# Design review: a minibinder for a low molecular weight phosphotyrosine protein phosphatase

Target, the phosphatase from Dikarya (possibly one domain of the protein): MSLKISVLFVCLGNICRSPMAEAVFRDEVQKAGVSDHFDIIDSCGTGAWHVGNLPDPRTVDVLTANGIYTEHLARKLKLTDFKKFDYVFAMDRSNLQNIKRVCPSDAKTQVALFGDYGSTGVSKIVEDPYYGGDDGFQLCYEQLVDFSRNFIQKVVR

Starting binder, 84 residues: MDELIDFVVEKLREKGYPDEILEEYARLVKEEGGYKDVLALYRVMFKAMVEAFKGFPNRRIDEVAFEQEQYADEYMRENGIEPV

Computed backbone of the complex, before any changes:
Amino acid sequence: MSLKISVLFVCLGNICRSPMAEAVFRDEVQKAGVSDHFDIIDSCGTGAWHVGNLPDPRTVDVLTANGIYTEHLARKLKLTDFKKFDYVFAMDRSNLQNIKRVCPSDAKTQVALFGDYGSTGVSKIVEDPYYGGDDGFQLCYEQLVDFSRNFIQKVVR
Amino acid sequence: MDELIDFVVEKLREKGYPDEILEEYARLVKEEGGYKDVLALYRVMFKAMVEAFKGFPNRRIDEVAFEQEQYADEYMRENGIEPV
């Protein structure tokens, strides 16, 4: 029962995409001057093998190049997250399916692709850049800025 | 621990992954041996999986990464070990 909105970003490992989404979203909220509309902004993963780790250096590099900083430590999605967060955003369809598998049937949380807020011509799927080169991380960043701005504009009117 | 890995391999074989790749995956996990805790095991399994499946498309590697942890969790719960 908060007048403030809490948002959770979810990917597989919580070191590449979802920490980037968290950091970008927090930055966009601050730049828009609407921090008082948001409570908790966080990220997590559906897998546990990176728990306790800082984000991938390539994520950090993209964020730092844009003046954004993070000290997020990877963590796994928990059932209590569906009590804390109003929105749980998946990076891709596999993330979405995995979130929905554990989401309680009586949860009021909105579970969706973050890319559902994407502008025309921007791909809705934030593809896992882990196995590829640096270009994938820059593309993720650009998508996440677009999705963040559109989401903020929609929910803060 | 060998029993857990054998369980995971059998579950992945049922999903249709090739025997040669699963045998390499199992070999890599068992080669590390001596896991301190569940998180250390997950990390070894992930590293072994990425190496064994490196010829697959990235989306398929992500699928196996998720699946292997789910099967490991299933084994642990059946044997009284709490997953992470």

The site consists mostly of target loops. One carries T46, G47, A48, W49, H50 and V51, offering exposed backbone and a large indole ring. Another carries D128, Y130 and Y131. Target L12, K76, D92 and the helical residue N98 also border the binder, which approaches with its third and fourth helices and its C-terminal tail.

All structures here are computer models, and every binding outcome is a prediction drawn from them, not a measurement. Each variant makes one or more replacements in the binder and is compared with the reference, the best design up to that point.

## 1. Position 65

The first variant replaces A with Q at position 65, in helix 4, where the alanine rests against target W49.

The replacement is computed to be unfavorable, and the starting design remains the reference. Q65 still touches W49 but finds no new partner. A longer, polar side chain probably fits poorly so close to the indole.

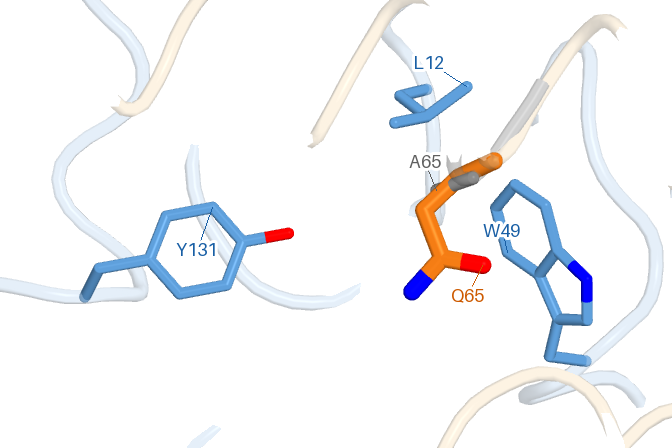
A to Q at position 65 near target L12, W49 and Y131, with the old side chain in gray, the new one in orange and target residues in blue. In every panel, a dashed line is a polar contact in that particular model; the text goes by what most predictions agree on, which may be fewer bonds.

## 2. Position 61

The replacement is I to K at position 61, in helix 4. The isoleucine lies against target Y131.

Predicted affinity rises sharply, and this variant becomes the reference. K61 keeps the Y131 contact, while binder D62 loses its hydrogen bond to that tyrosine, so the contacts alone do not explain the gain. Lysine can lay its methylene groups along a ring and leave its charge in water. That charge may also ease the repulsion between binder D62 and target D92 and D128, though no new salt bridge appears.

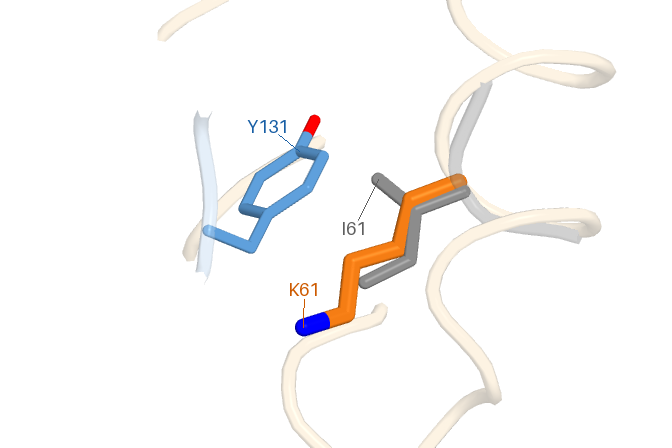
I to K at position 61, beside target Y131.

## 3. Positions 68 and 69

Helix 4 takes Q to M at position 68 and E to Q at position 69. Q68 has no consistent target partner. E69 touches target G47 and A48, hydrogen bonds to the A48 backbone and forms a salt bridge with target K76.

The pair is computed to be favorable, and both replacements are carried forward. M68 now meets target W49. Q69 gives up the salt bridge but keeps the backbone hydrogen bond and lies against G47, A48, W49 and K76. Elsewhere in the binder, M45 reaches W49 as L39 and R43 leave it, R43 bonds to target N53, and D62 regains its bond to target Y131. Closer nonpolar packing around the indole is a plausible reason, but neither replacement can be credited separately.

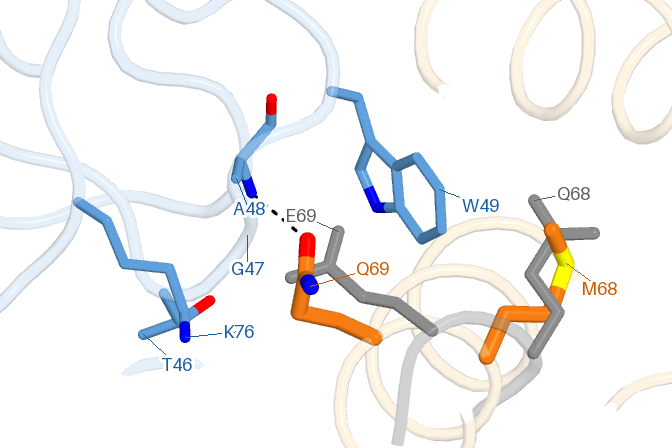
Q to M at position 68 and E to Q at position 69, with target T46, G47, A48, W49 and K76.

## 4. Positions 39, 50 and 73

This variant combines L to Y at position 39, V to A at position 50 and D to E at position 73. In helix 3, L39 touches target V51 and V50 touches target Y131. In helix 4, D73 pairs with target K76.

Predicted affinity falls steeply, so the reference stands. Y39 and E73 keep their predecessors' contacts, but A50 only grazes Y131, and binder D62 loses its hydrogen bond to that residue. Weaker support for the tyrosine is a likely cause, although the other two replacements may contribute.

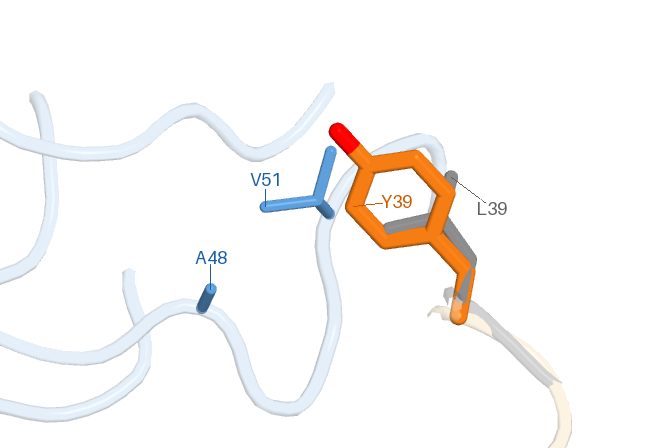
L to Y at position 39, near target A48 and V51.

## 5. Positions 34, 66 and 69

The replacements are G to N at position 34, F to Y at position 66 and Q to E at position 69. G34 sits in a loop, off the interface. F66, in helix 4, contacts target T46 and N98. Q69 lies along target G47 to W49 and K76 and bonds to the A48 backbone.

The combination is computed to be unfavorable and is dropped. N34 stays clear of the target, Y66 adds a contact with target L12, and E69 restores the salt bridge to K76. Binder A65 moves from L12 toward target W49. Burying a charge beside the target backbone may cost more than the salt bridge returns, or the binder loop may prefer glycine's flexibility.

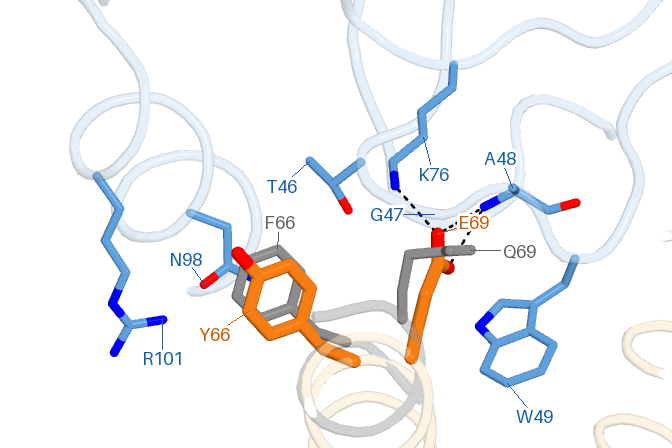
F to Y at position 66 and Q to E at position 69, with target T46, G47, A48, W49, K76, N98 and R101.

## 6. Positions 63 and 65

Here helix 4 receives E to S at position 63 and A to I at position 65. E63 makes no lasting target contact. A65 touches target L12, and its backbone hydrogen bonds to target W49.

A large fall in predicted affinity leaves the reference in place. S63 has no partner either, and I65 presses on W49 without the backbone bond. Binder L39 and R43 return to W49, but M45 and M68 lose it and V50 loses target Y131. As with glutamine, extra bulk at position 65 seems to crowd the indole, though the serine could also weaken the helix.

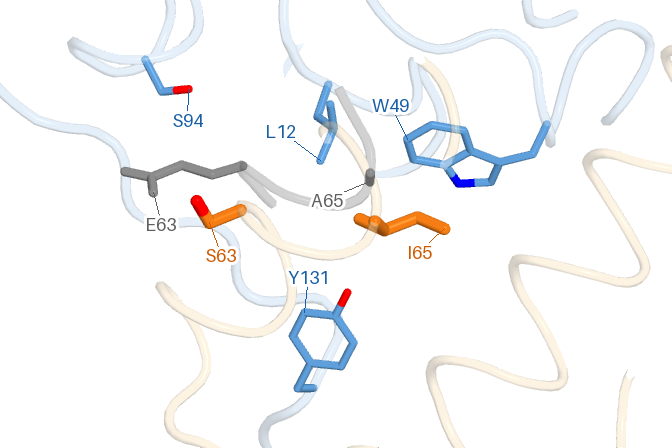
E to S at position 63 and A to I at position 65, with target L12, W49, S94 and Y131.

## 7. Positions 25, 27 and 66

This variant makes Y to F at position 25, R to K at position 27 and F to Y at position 66. Y25 and R27 are in helix 2, with no steady hold on the target. F66 rests on target T46 and N98.

Predicted affinity rises, and all three replacements enter the reference. F25 and K27 remain off the interface, Y66 keeps the same partners, and binder A65 loses its contact with target L12. The contacts offer no clear explanation. A hydroxyl may suit these polar neighbors, or helix 2 may support the fold better. Y66 also appears in the unfavorable variant 5, so its own contribution is unsettled.

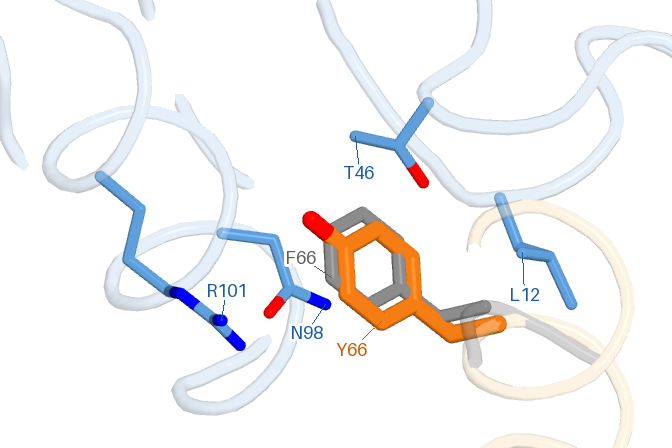
F to Y at position 66, with target L12, T46, N98 and R101.

## 8. Positions 46, 66 and 69

The replacements are F to Q at position 46, Y to F at position 66 and Q to L at position 69. F46, in helix 3, spans target W49, H50 and Y130. Y66 touches target T46 and N98, and Q69 bonds to the backbone of target A48.

The set is computed to be strongly unfavorable and is not kept. The binder shifts on the target. Q46 bonds to the A48 backbone and touches W49 but loses H50 and Y130, L69 retains only G47, and F66 extends to target L77 and V102. Binder Y42 and M45 leave W49, and R43 leaves target N53. Removing an aromatic anchor and a hydrogen-bonding amide together probably lets the helices slide.

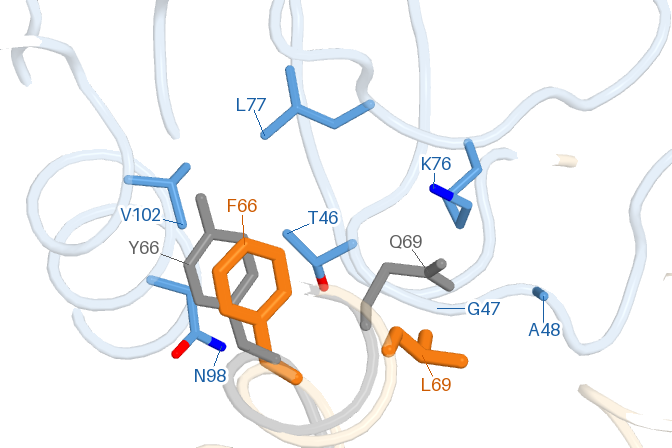
Y to F at position 66 and Q to L at position 69, with the old binder laid onto the new pose beside target T46, G47, A48, K76, L77, N98 and V102.

## 9. Position 69

The only replacement is Q to H at position 69. The glutamine contacts target G47, A48, W49 and K76 and bonds to the A48 backbone.

Predicted affinity falls markedly, and Q69 stays. H69 preserves the backbone bond but loses K76, and binder R77 now sits near that like-charged lysine. Binder D62 loses target Y131, and A65 loses its hydrogen bond to W49. The rigid ring appears to displace helix 4, suggesting that shape matters here as well as hydrogen bonding.

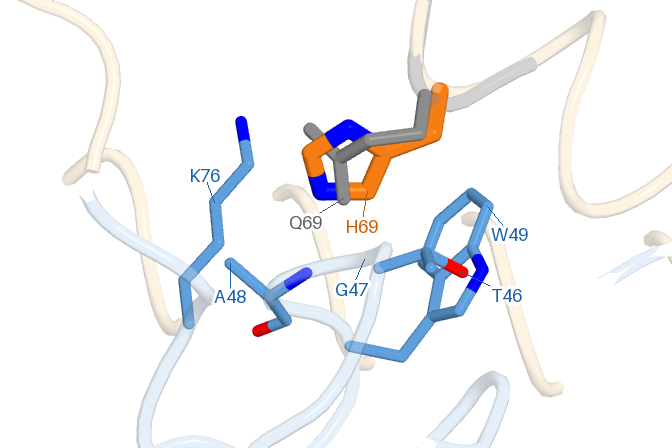
Q to H at position 69, with target T46, G47, A48, W49 and K76.

## 10. Position 45

Helix 3 takes M to Y at position 45, where the methionine leans on target W49.

This is computed to be highly unfavorable, and the reference is retained. Y45 makes no stable contact with the target, while binder Y66 picks up target L12. A flexible methionine can presumably bend toward the indole where a stiff ring cannot.

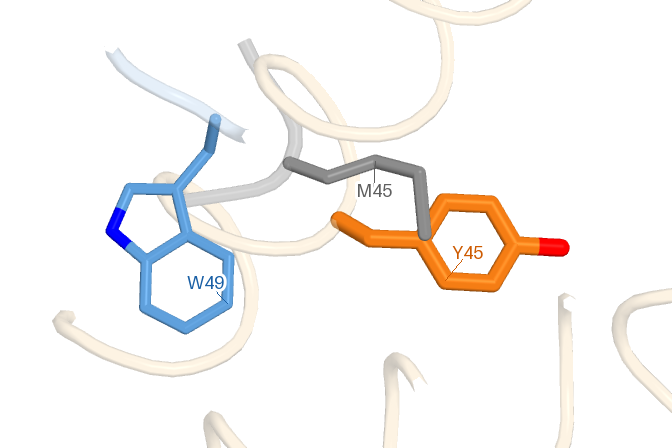
M to Y at position 45, near target W49.

## 11. Position 62

The replacement is D to L at position 62, in helix 4. D62 touches target L12, D128 and Y131 and hydrogen bonds to Y131, while lying close to the like charges of target D92 and D128.

Predicted affinity falls heavily, and the variant is set aside. The model cannot place this binder reliably, so there are no new contacts to read. Any relief from charge repulsion is apparently outweighed by losing a compact polar group. With target R17 nearby, the pocket may favor an anion.

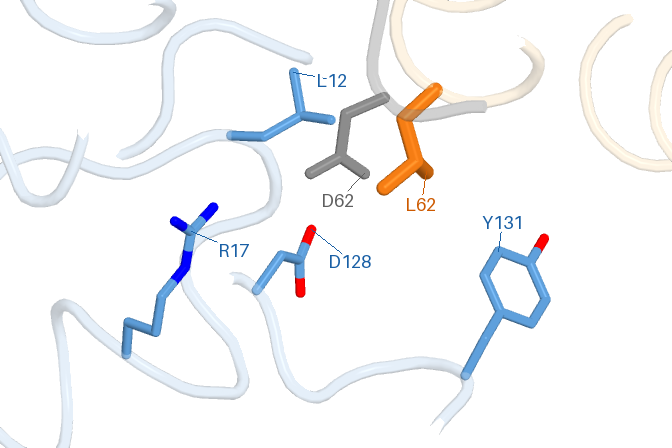
D to L at position 62, with target L12, R17, D128 and Y131.

## 12. Positions 42 and 45

Helix 3 receives Y to F at position 42 and M to Q at position 45. Y42 covers target A48 and W49, and M45 also touches W49.

Together they are computed to be very unfavorable, and neither is adopted. F42 keeps both partners, but Q45 hardly reaches W49, and binder D62 no longer lies against target Y131. The result fits variant 10 in suggesting a need for flexible, nonpolar packing at position 45, although the missing hydroxyl at 42 may matter too.

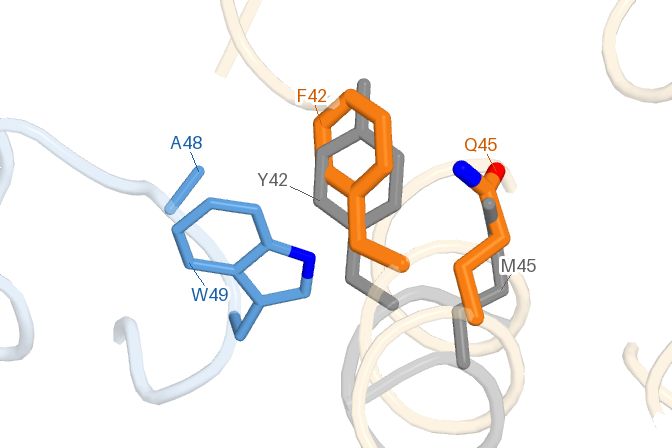
Y to F at position 42 and M to Q at position 45, with target A48 and W49.

## 13. Positions 46, 69 and 84

This variant joins F to Q at position 46, Q to F at position 69 and V to K at position 84. F46 contacts target W49, H50 and Y130. Q69 bonds to the backbone of target A48, and the terminal V84 touches that same alanine.

Predicted affinity falls far below that of the reference, which is kept. No dependable binding arrangement emerges. As in variant 8, the ring at 46 and the amide at 69 disappear together, a plausible cause that cannot be separated from the new lysine.

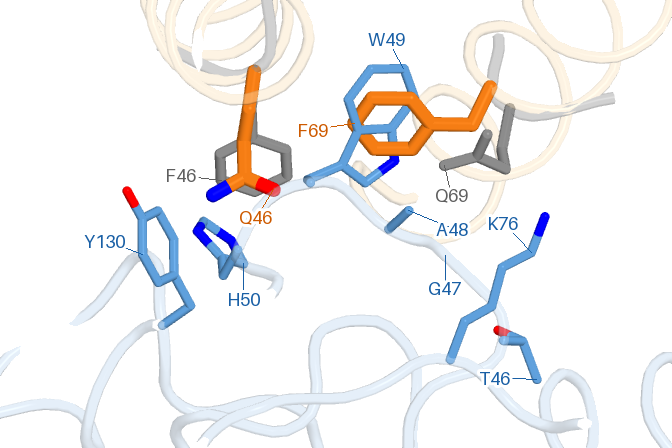
F to Q at position 46 and Q to F at position 69, with the variant laid onto the earlier design's pose beside target T46, G47, A48, W49, H50, K76 and Y130.

## 14. Position 62

Next comes D to V at position 62. The aspartate sits among target L12, D128 and Y131 and hydrogen bonds to the tyrosine.

Valine is computed to be strongly unfavorable, so D62 remains. The binder's placement is again uncertain. Since valine is smaller than leucine, the shared problem is more likely the missing carboxylate than size alone.

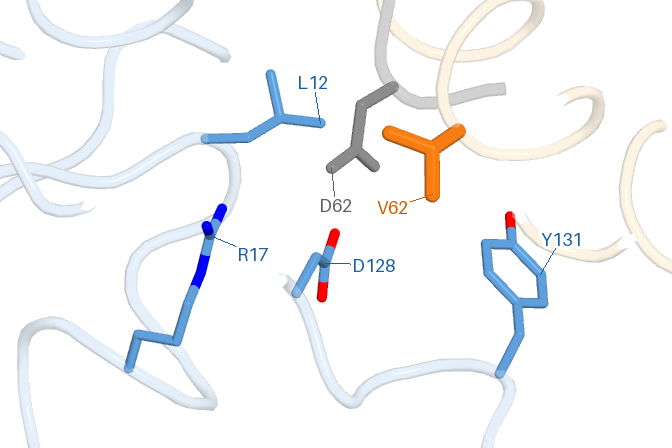
D to V at position 62, with target L12, R17, D128 and Y131.

## 15. Position 50

The replacement is V to L at position 50, in helix 3, where valine touches target Y131.

Predicted affinity falls, and the reference is unchanged. L50 contacts target Y130 in place of Y131, and binder D62 moves away from target D92 with no net benefit. Taken with the alanine in variant 4, this suggests that valine has about the right reach for Y131.

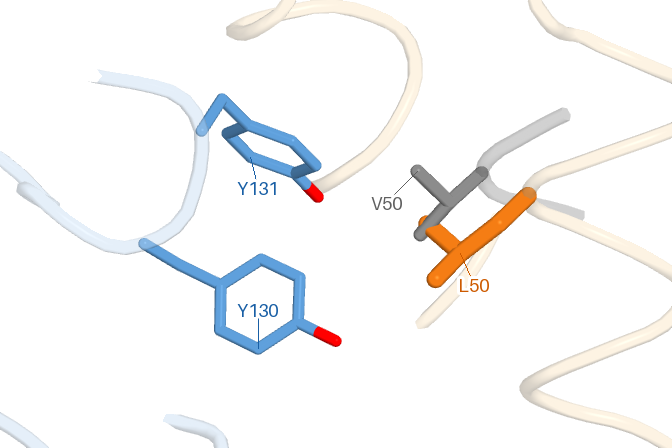
V to L at position 50, with target Y130 and Y131.

## 16. Positions 43, 62 and 65

The replacements are R to H at position 43, D to E at position 62 and A to G at position 65. R43, in helix 3, hydrogen bonds to target N53 and the backbone of target V51. D62 bonds to target Y131, and the A65 backbone bonds to target W49.

The combination is computed to be far less favorable than the reference and is discarded. The modeled complex is too uncertain to interpret. Histidine lacks arginine's reach, glutamate extends the charge farther, and glycine tends to loosen a helix, so any of them could be responsible.

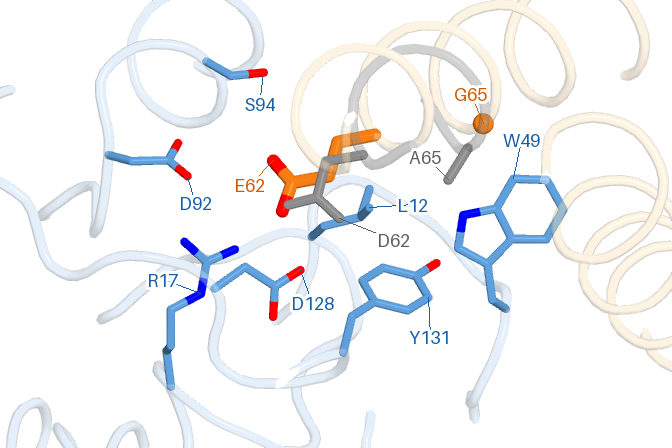
D to E at position 62 and A to G at position 65, with target L12, R17, W49, D92, S94, D128 and Y131.

## The final design and what the target favors

The best design overall is variant 7: MDELIDFVVEKLREKGYPDEILEEFAKLVKEEGGYKDVLALYRVMFKAMVEAFKGFPNRRKDEVAYEMQQYADEYMRENGIEPV

It carries F25, K27, K61, Y66, M68 and Q69. Its interface is modeled with confidence, and its predicted affinity is far above that of the starting design.

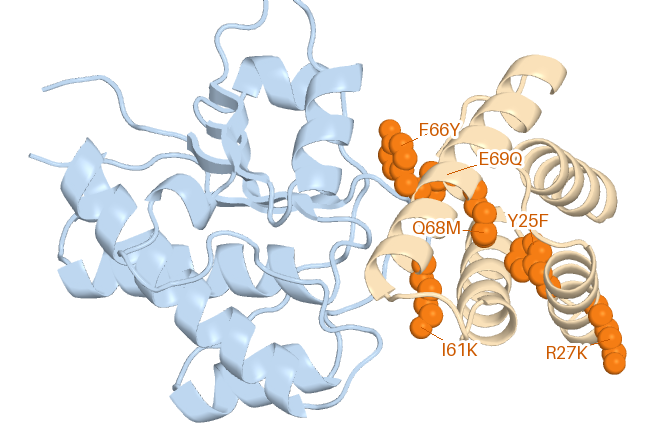
The final complex, with the target in pale blue, the binder in pale orange and side chains that differ from the start as orange spheres.

The predictions favor surrounding target W49 with aromatic side chains at binder positions 42 and 46 and flexible, nonpolar methionines at 45 and 68. Position 65 does best as a small alanine whose backbone can bond to W49. Along the same target loop, they favor glutamine at 69 against the A48 backbone. The preferred design also keeps R43 bonded to target V51 and N53, an aromatic ring at 66 against target T46 and N98, and D73 paired with target K76, though none of these is tested alone.

Around target Y131, the predictions favor valine at 50, aspartate at 62 despite its acidic neighbors, and lysine at 61, the only single replacement to improve the computed outcome. They argue against nonpolar residues at 62, added bulk at 50 or 65, rings at 45 or 69, and giving up F46 and Q69 together.